Side-chain swaps in an antibody Fv modeled against a Clostridium DUF4351 protein

The target was a DUF4351 domain-containing protein from Clostridium, possibly a single domain of it.

Target sequence: MGKAEEELRMTDLGKSLIQEEIEKRKAELLIKMLMQKFKKVSDEYKGKIKILPEETIELIATYIFELNSVEELEKYF

Starting Fv, with heavy (HC) and light (LC) chains each numbered sequentially: VH: EVQLVESGGGLVQPGGSLRLSCAASGFTVSNYRIHWVRQAPGKGLEWVASIKSSQGSTYYADSVKGRFTISADTSKNTAYLQMNSLRAEDTAVYYCARTLFLTGLDYWGQGTLVTVSS VL: DIQMTQSPSSLSASVGDRVTITCRASQSIYFVLAWYQQKPGKAPKLLIYSADKLESGVPSRFSGSRSGTDFTLTISSLQPEDFATYYCQQHRYNPYTFGQGTKVEIK

In silico complex, binder last:
Amino acid sequence: MGKAEEELRMTDLGKSLIQEEIEKRKAELLIKMLMQKFKKVSDEYKGKIKILPEETIELIATYIFELNSVEELEKYF
Amino acid sequence: EVQLVESGGGLVQPGGSLRLSCAASGFTVSNYRIHWVRQAPGKGLEWVASIKSSQGSTYYADSVKGRFTISADTSKNTAYLQMNSLRAEDTAVYYCARTLFLTGLDYWGQGTLVTVSS
Amino acid sequence: DIQMTQSPSSLSASVGDRVTITCRASQSIYFVLAWYQQKPGKAPKLLIYSADKLESGVPSRFSGSRSGTDFTLTISSLQPEDFATYYCQQHRYNPYTFGQGTKVEIK
């Protein structure tokens, strides 16, 4: 494994860590929005939301006014 | 059992008006986005309008904007489509349907026929 | 407006065949796409929501998939009752738009 290959691998790791942090922050924001709207989100649902794909988190946030309860998210876990 | 029943279709002259009703049972209308979708004879599906009555949120297709008005009466659990200035190209079967969040149109009525002809 | 280009417009197949219908969105709609079945004289019926999720009560021979803006409905083993017209629909952006439909005829 050459030095150039190792440098590319390290750059890919850095991009992966940044993307993971962005997804974590978006999930945390969504949880705050859900708590504001519904007053409570169970620890079970918080855990499930944190591992959702970024695209899914963004769509849930976009359509949050269409939700009647947090339980309606079950179809997406 | 979730059910949607359309009514109010019929024959009308160009320039006339009709009001369609979508009576819902088995769910509360204000919890869902209610849609009207139409299908001209032998043609495909065309989305017309939607309402989320709990939020006063409405949207219209450009082809009907300014002529059609979607509304809901939560005490009657019913949505309406007021159709004014009707044209021949408005001839279609009109369906009402609902969505919840990202589900697509999971329940549909059986449709009501509107014919606009001289 | 988002155009949904559905293909083919019609097809004929035998009972037991694998049938594939495709839909392409003119721009990204994320996964906010549904597939409907419509039999003559009847209202459409939801088959697939959110691109790949099977609606309750729909036979498991139906499936959906997504690759970018390309969406696919697959019937793994066509049955006589699957004779119908199939529509895709995006509902990410207003106005909501349907594909033009695919008529599936059983040989």
């Amino acid at each position: 494994m050459g030095k150039a290959e190792e440098e590319l691998r390290m750059t890919d790791l850095g991009k992966s860590l940044i993307q993971e942090e962005i997804e974590k922050r978006k999930a945390e924001l969504l949880i705050k929005m859900l708590m504001q709207k519904f007053k409570k989100v169970s620890d079970e649902y918080k855990g499930k939301i944190k591992i959702l794909p970024e695209e899914t988190i963004e769509l849930i946030a976009t359509y949050i006014f269409e939700l009647n309860s947090v339980e309606e998210l079950e179809k997406y876990f | 059992e979730v059910q949607l029943v359309e009514s109010g279709g019929g024959l009308v002259q160009p320039g006339g008006s009709l009001r369609l009703s979508c009576a819902a049972s088995g769910f509360t209308v204000s919890n869902y986005r209610i849609h009207w979708v139409r299908q001209a004879p032998g043609k495909g599906l065309e989305w017309v309008a939607s309402i989320k009555s709990s939020q006063g949120s409405t949207y219209y297709a450009d082809s009907v904007k300014g002529r059609f008005t979607i509304s809901a009466d939560t005490s009657k659990n019913t949505a309406y489509l007021q159709m004014n200035s009707l044209r021949a190209e408005d001839t279609a079967v009109y369906y009402c349907a609902r969505t919840l969040f990202l589900t697509g149109l999971d329940y549909w009525g059986q449709g009501t026929l509107v014919t606009v002809s001289s | 407006d988002i155009q949904m280009t559905q293909s083919p417009s019609s097809l004929s197949a035998s009972v037991g065949d694998r049938v594939t219908i495709t839909c392409r969105a003119s721009q990204s709609i994320y996964f906010v796409l549904a597939w409907y079945q419509q039999k003559p004289g009847k209202a459409p019926k939801l088959l697939i929501y959110s691109a790949d999720k099977l609606e309750s009560g729909v036979p498991s021979r139906f499936s959906g998939s997504r690759s970018g803006t390309d969406f696919t409905l697959t019937i793994s083993s066509l049955q006589p009752e699957d004779f119908a017209t199939y529509y895709c629909q995006q509902h990410r952006y207003n106005p909501y738009t349907f594909g033009q439909g695919t008529k599936v005829e059983i040989k």

All structures and binding changes were computed, and none was confirmed by measurement.

The first design was HC p.Asn31Asp/p.Phe101Asn. HC Asn31 had hydrogen-bonded through its backbone to target Asn68, while HC Phe101, in CDR-H3, had nestled among target Ile60, Tyr63, Leu67, Leu73 and Tyr76. The binder was predicted to hold on more loosely than its parent, the starting Fv. No reliable pose emerged. A small amide probably suited that hydrophobic pocket poorly, although the added charge could also have contributed.

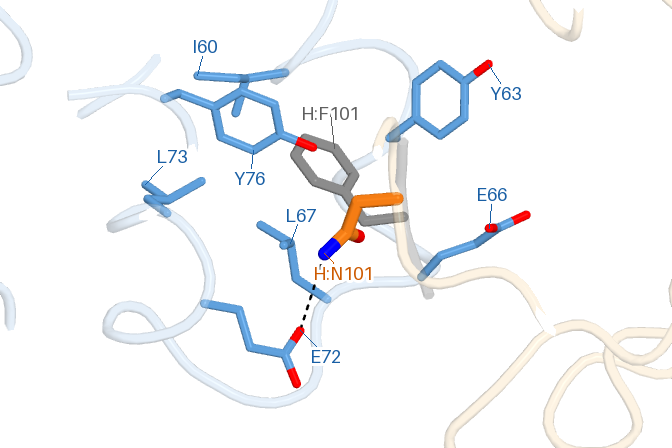
HC p.Phe101Asn (old side chain gray, new orange) among target residues (blue) including Ile60, Tyr63, Leu67, Leu73 and Tyr76. Throughout, dashed lines are the polar contacts of just the one model drawn; the description keeps to bonds found in a majority of the models.

The next design combined HC p.Lys52Gln with LC p.Tyr49Arg. HC Lys52 had grazed the target loop at Phe65, Glu66 and Asn68, and framework residue LC Tyr49 had rested against target Lys75. Together, the swaps appeared in the model to strongly disfavor binding. The binder could not be placed with confidence. Arginine may have been repelled by target Lys75, and glutamine removed a positive charge near target Glu66.

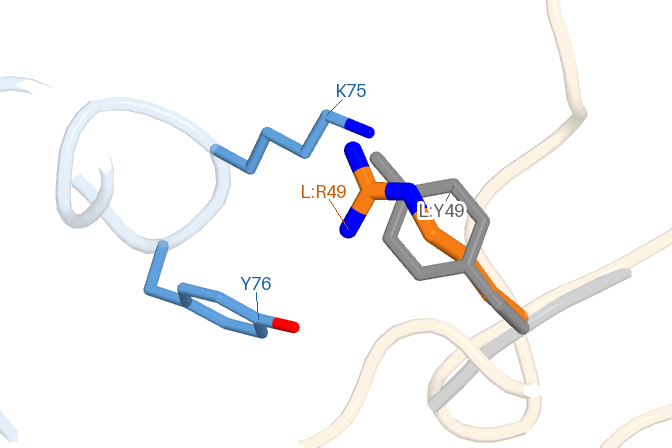
LC p.Tyr49Arg, overlaid on the parent's pose, near target Lys75 and Tyr76.

LC p.Tyr30Arg/p.Ser50Thr replaced a CDR-L1 ring lying against target Glu55 and Leu59 and a CDR-L2 serine hydrogen-bonded to target Tyr76. The modeling suggested looser binding than the parent's. The pose was uncertain, but threonine's extra methyl might have crowded target Tyr76, or arginine might have suited target Leu59 poorly.

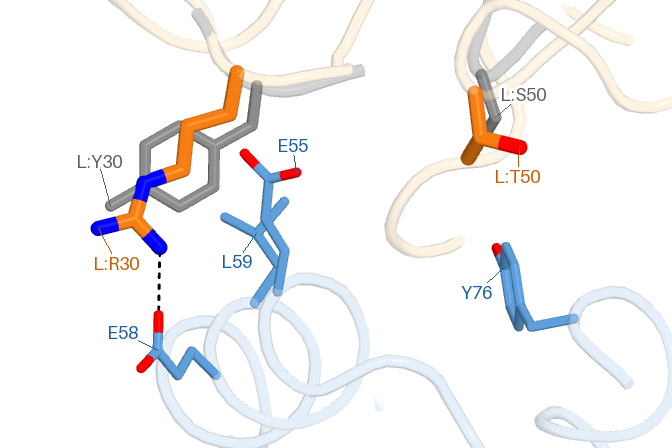
LC p.Tyr30Arg/p.Ser50Thr with target Glu55, Leu59 and Tyr76.

LC p.Arg92Phe altered a CDR-L3 residue that had touched target Leu59 and made a backbone hydrogen bond to target Tyr63. The swap was expected to lower affinity. It gave no dependable pose, leaving the cause open, but a purely hydrophobic ring was evidently a poorer fit here than arginine.

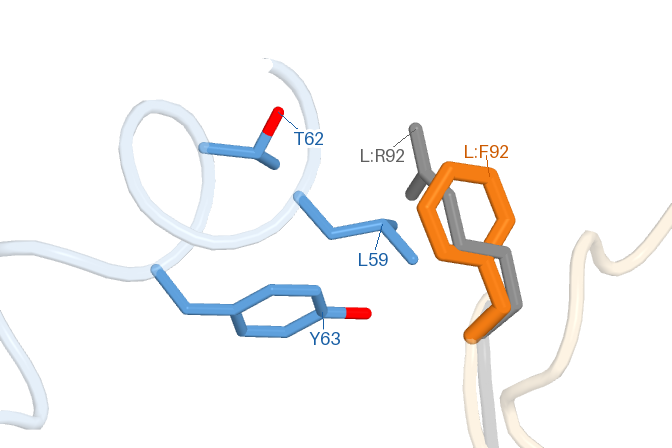
LC p.Arg92Phe, overlaid on the parent's pose, near target Leu59, Thr62 and Tyr63.

HC p.Leu102Ile with LC p.Arg92Leu changed that same arginine and a CDR-H3 leucine contacting target Tyr63 and Tyr76. This binder was predicted to grip far more loosely than the parent. Its placement was unresolved. Isoleucine's branch near the backbone may have fitted badly between the tyrosines, compounding the loss of polarity at LC 92.

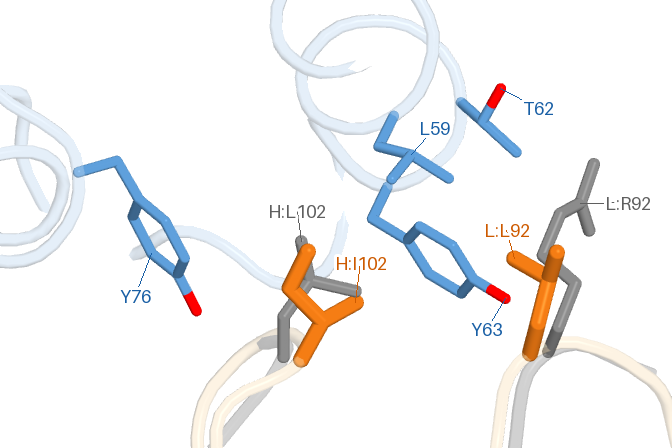
HC p.Leu102Ile and LC p.Arg92Leu with target Leu59, Tyr63 and Tyr76.

HC p.Leu102Met with LC p.Tyr49Phe revisited the leucine beside the target's tyrosines and the ring against target Lys75. As a pair, they appeared to favor modeled binding, and this design became the parent. HC Met102 kept both tyrosine contacts and reached target Leu59, while LC Phe49 stayed against target Lys75. The backbone hydrogen bond from LC Arg92 disappeared. Methionine's flexible, unbranched chain plausibly filled the space better, though neither swap was tested alone.

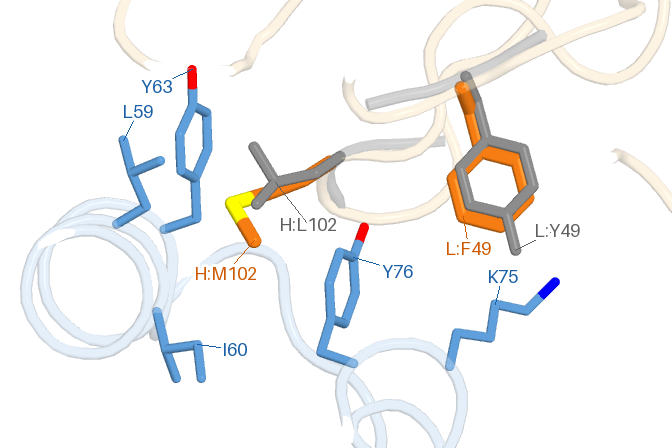
HC p.Leu102Met and LC p.Tyr49Phe with target Leu59, Tyr63, Lys75 and Tyr76.

HC p.Thr103Met lengthened a CDR-H3 residue that had only brushed target Lys75 and Tyr76. The modeled complex suggested tighter binding, and the swap was carried forward. HC Met103 lay against target Glu72, Lys75 and Tyr76, and LC Phe31 and LC Ser50 also closed in on that tyrosine. The longer side chain probably covered helix surface that threonine could scarcely reach.

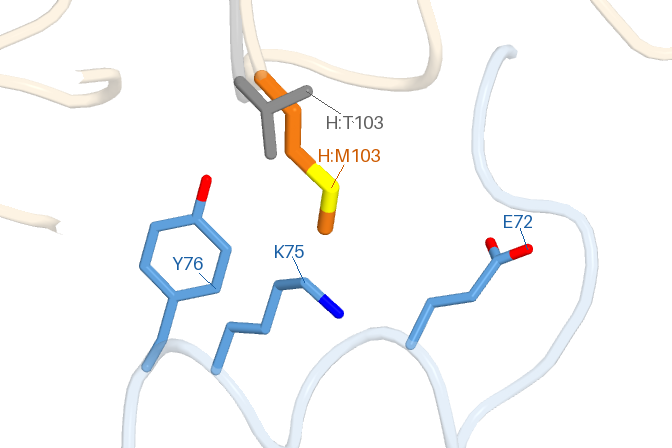
HC p.Thr103Met with target Glu72, Lys75 and Tyr76.

HC p.Arg33Trp with LC p.Ser50Thr replaced the CDR-H1 arginine salt-bridged to target Glu66 and the serine bonded to target Tyr76. Affinity was expected to fall sharply. No trustworthy complex was obtained. Losing the charge pair while adding bulk at both sites was a possible cause.

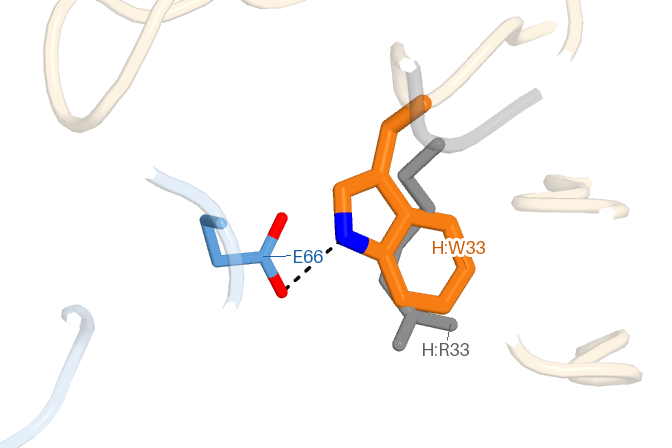
HC p.Arg33Trp beside target Glu66.

HC p.Arg33Asn/p.Met103Phe changed the same arginine and the methionine covering target Glu72, Lys75 and Tyr76. The binder was predicted to hold on about as tightly as the parent, which was retained. HC Asn33 hydrogen-bonded to target Glu66, and HC Phe103 kept the methionine's contacts. HC Phe101 gained a backbone hydrogen bond to target Glu66, while HC Met102 shifted from target Tyr76 toward Ile60. The salt bridge thus seemed replaceable, at least in this combination.

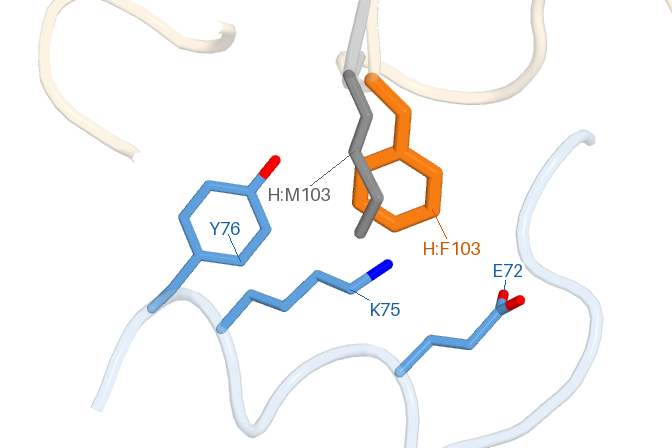
HC p.Met103Phe with target Glu72, Lys75 and Tyr76.

HC p.Phe101Asp with LC p.Ser50Tyr exchanged the ring in the hydrophobic pocket and the serine against target Tyr76. Jointly, they appeared to weaken predicted binding greatly. The model settled on no credible arrangement. Burying a carboxylate among nonpolar side chains is costly, and tyrosine may have been too large for the serine's place.

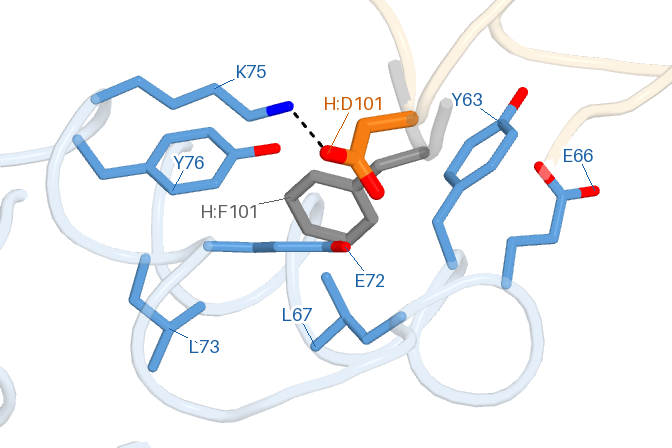
HC p.Phe101Asp with target Tyr63, Leu67, Leu73 and Tyr76.

HC p.Met102Val with LC p.Arg92Phe replaced the methionine spanning target Leu59, Tyr63 and Tyr76 and the arginine now touching target Tyr63. The modeled complex suggested looser binding than the parent's. HC Val102 kept the tyrosines but lost target Leu59, which LC Phe92 and HC Phe101 picked up. LC Phe31 lost target Tyr76, and HC Met103 lost target Glu72. Valine was probably too short, although phenylalanine at LC 92 had already fared poorly alone.

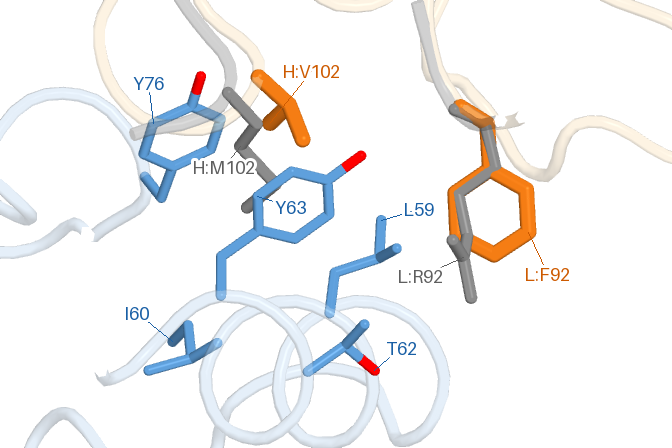
HC p.Met102Val and LC p.Arg92Phe with target Leu59, Tyr63 and Tyr76.

LC p.Lys53Tyr/p.Arg92Met changed a CDR-L2 lysine lying along target Lys75 and Tyr76, together with the arginine at target Tyr63. The pair was expected to lower affinity substantially. With no convincing pose, the cause was unclear, though LC 92 had again received a nonpolar side chain.

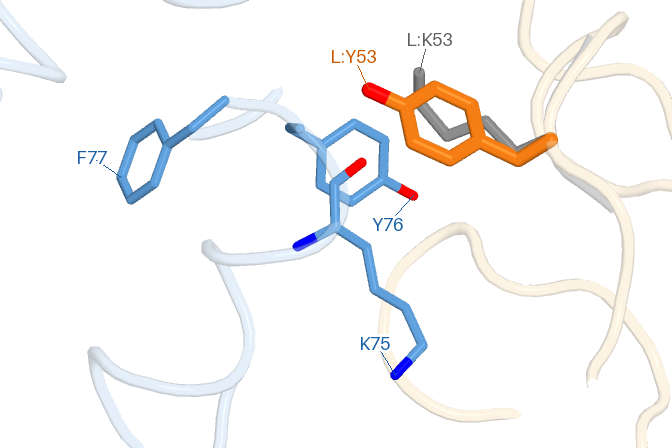
LC p.Lys53Tyr, overlaid on the parent's pose, near target Lys75, Tyr76 and Phe77.

HC p.Leu100Ile with LC p.Phe31Trp altered a CDR-H3 leucine against target Glu72 and a CDR-L1 ring touching target Thr56, Leu59 and Tyr76. The binder was predicted to hold on much more loosely than the parent. Both new residues kept those partners, and HC Lys52 even gained a hydrogen bond to the backbone of target Phe65. The contacts did not explain the decline.

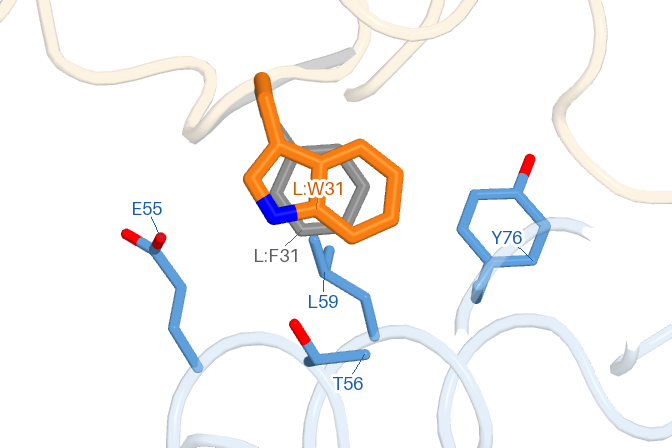
LC p.Phe31Trp with target Glu55, Thr56, Leu59 and Tyr76.

LC p.Tyr30Pro/p.Arg92His replaced the tyrosine against target Glu55 and Leu59 and the arginine against target Tyr63. Taken together, they appeared to favor binding in the model, and this design became the parent. LC Pro30 retained only target Leu59, while LC His92 both touched and hydrogen-bonded to target Tyr63. New hydrogen bonds linked the LC Phe31 backbone to target Glu55 and the backbones of HC Phe101 and target Glu66. Proline may have steadied its loop, and histidine offered polarity that phenylalanine, leucine and methionine lacked, but their contributions were not separated.

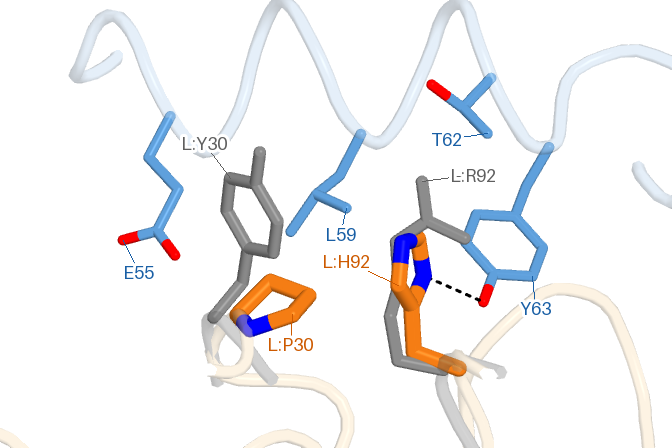
LC p.Tyr30Pro/p.Arg92His with target Glu55, Leu59 and Tyr63.

HC p.Arg33Trp with LC p.Phe49Tyr changed the salt-bridge partner of target Glu66 and restored the original ring beside target Lys75. The modeled complex suggested weaker binding than the parent's. HC Trp33 still hydrogen-bonded to target Glu66, and LC Tyr49 still touched target Lys75, but the backbone bond between HC Phe101 and target Glu66 was lost. Since asparagine had been tolerated at HC 33, tryptophan's bulk was a plausible cause, as was the restored hydroxyl.

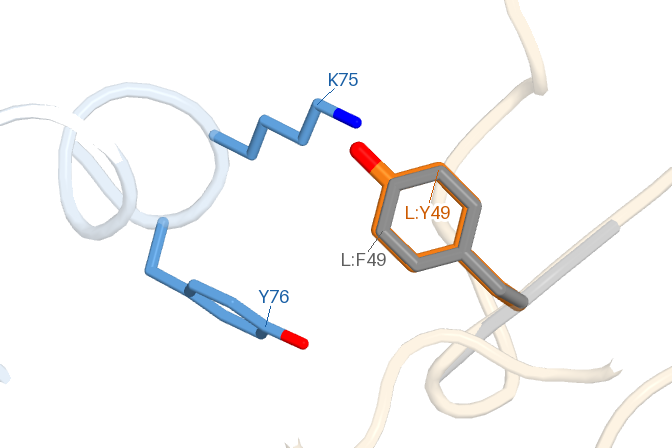
LC p.Phe49Tyr with target Lys75 and Tyr76.

LC p.Phe49Leu/p.Lys53Gln replaced the ring against target Lys75 and the lysine along target Lys75 and Tyr76. Affinity was expected to drop markedly. Both new residues made only glancing contact, and LC Ser50 lost its packing against target Tyr76. The smaller side chains probably left this end of the helix poorly covered.

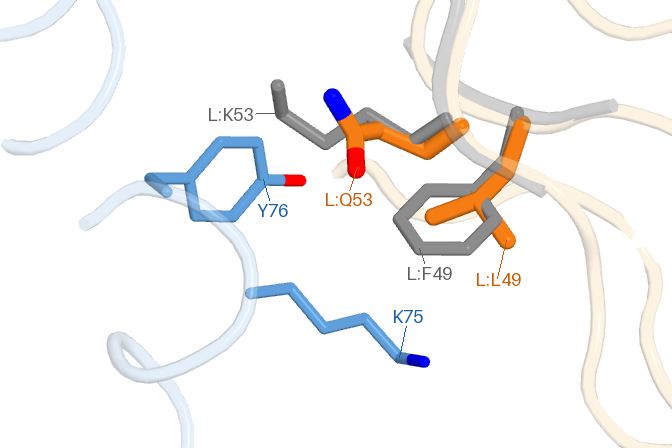
LC p.Phe49Leu/p.Lys53Gln with target Lys75 and Tyr76.

The best design overall carried HC p.Leu102Met/p.Thr103Met and LC p.Tyr30Pro/p.Tyr49Phe/p.Arg92His. It had a confidently modeled interface and was predicted to bind far better than the starting Fv.

Final sequence: VH: EVQLVESGGGLVQPGGSLRLSCAASGFTVSNYRIHWVRQAPGKGLEWVASIKSSQGSTYYADSVKGRFTISADTSKNTAYLQMNSLRAEDTAVYYCARTLFMMGLDYWGQGTLVTVSS VL: DIQMTQSPSSLSASVGDRVTITCRASQSIPFVLAWYQQKPGKAPKLLIFSADKLESGVPSRFSGSRSGTDFTLTISSLQPEDFATYYCQQHHYNPYTFGQGTKVEIK

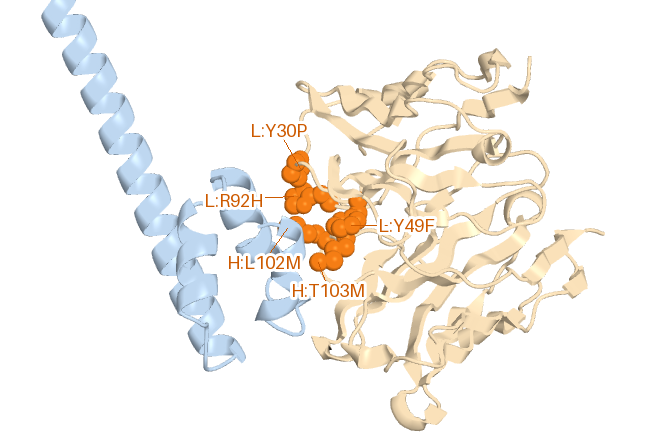
The final complex, with the target pale blue, the binder pale orange and side chains differing from the start as orange spheres.

The predictions favored a hydrophobic CDR-H3 set against the target's two helices: phenylalanine at HC 101 in the Ile60, Tyr63, Leu67, Leu73 and Tyr76 pocket, unbranched methionine at HC 102 reaching Leu59, and a large nonpolar residue at HC 103 over Lys75 and Tyr76. Around this core they favored proline and phenylalanine at LC 30 and 31 near target Leu59, phenylalanine at LC 49 and lysine at LC 53 along target Lys75, and a small serine at LC 50 bonded to target Tyr76. The preferred polar partners were histidine at LC 92 for target Tyr63 and arginine, or possibly asparagine, at HC 33 for target Glu66. LC Arg66, never varied, formed a salt bridge with target Glu55.

The predictions disfavored designs with polar residues at HC 101, beta-branched residues at HC 102, tryptophan at HC 33, larger residues at LC 50, nonaromatic residues at LC 49 or purely hydrophobic ones at LC 92, and also the pairing of HC Ile100 with LC Trp31. Most of these preferences came from paired swaps, so they were less certain for any single position.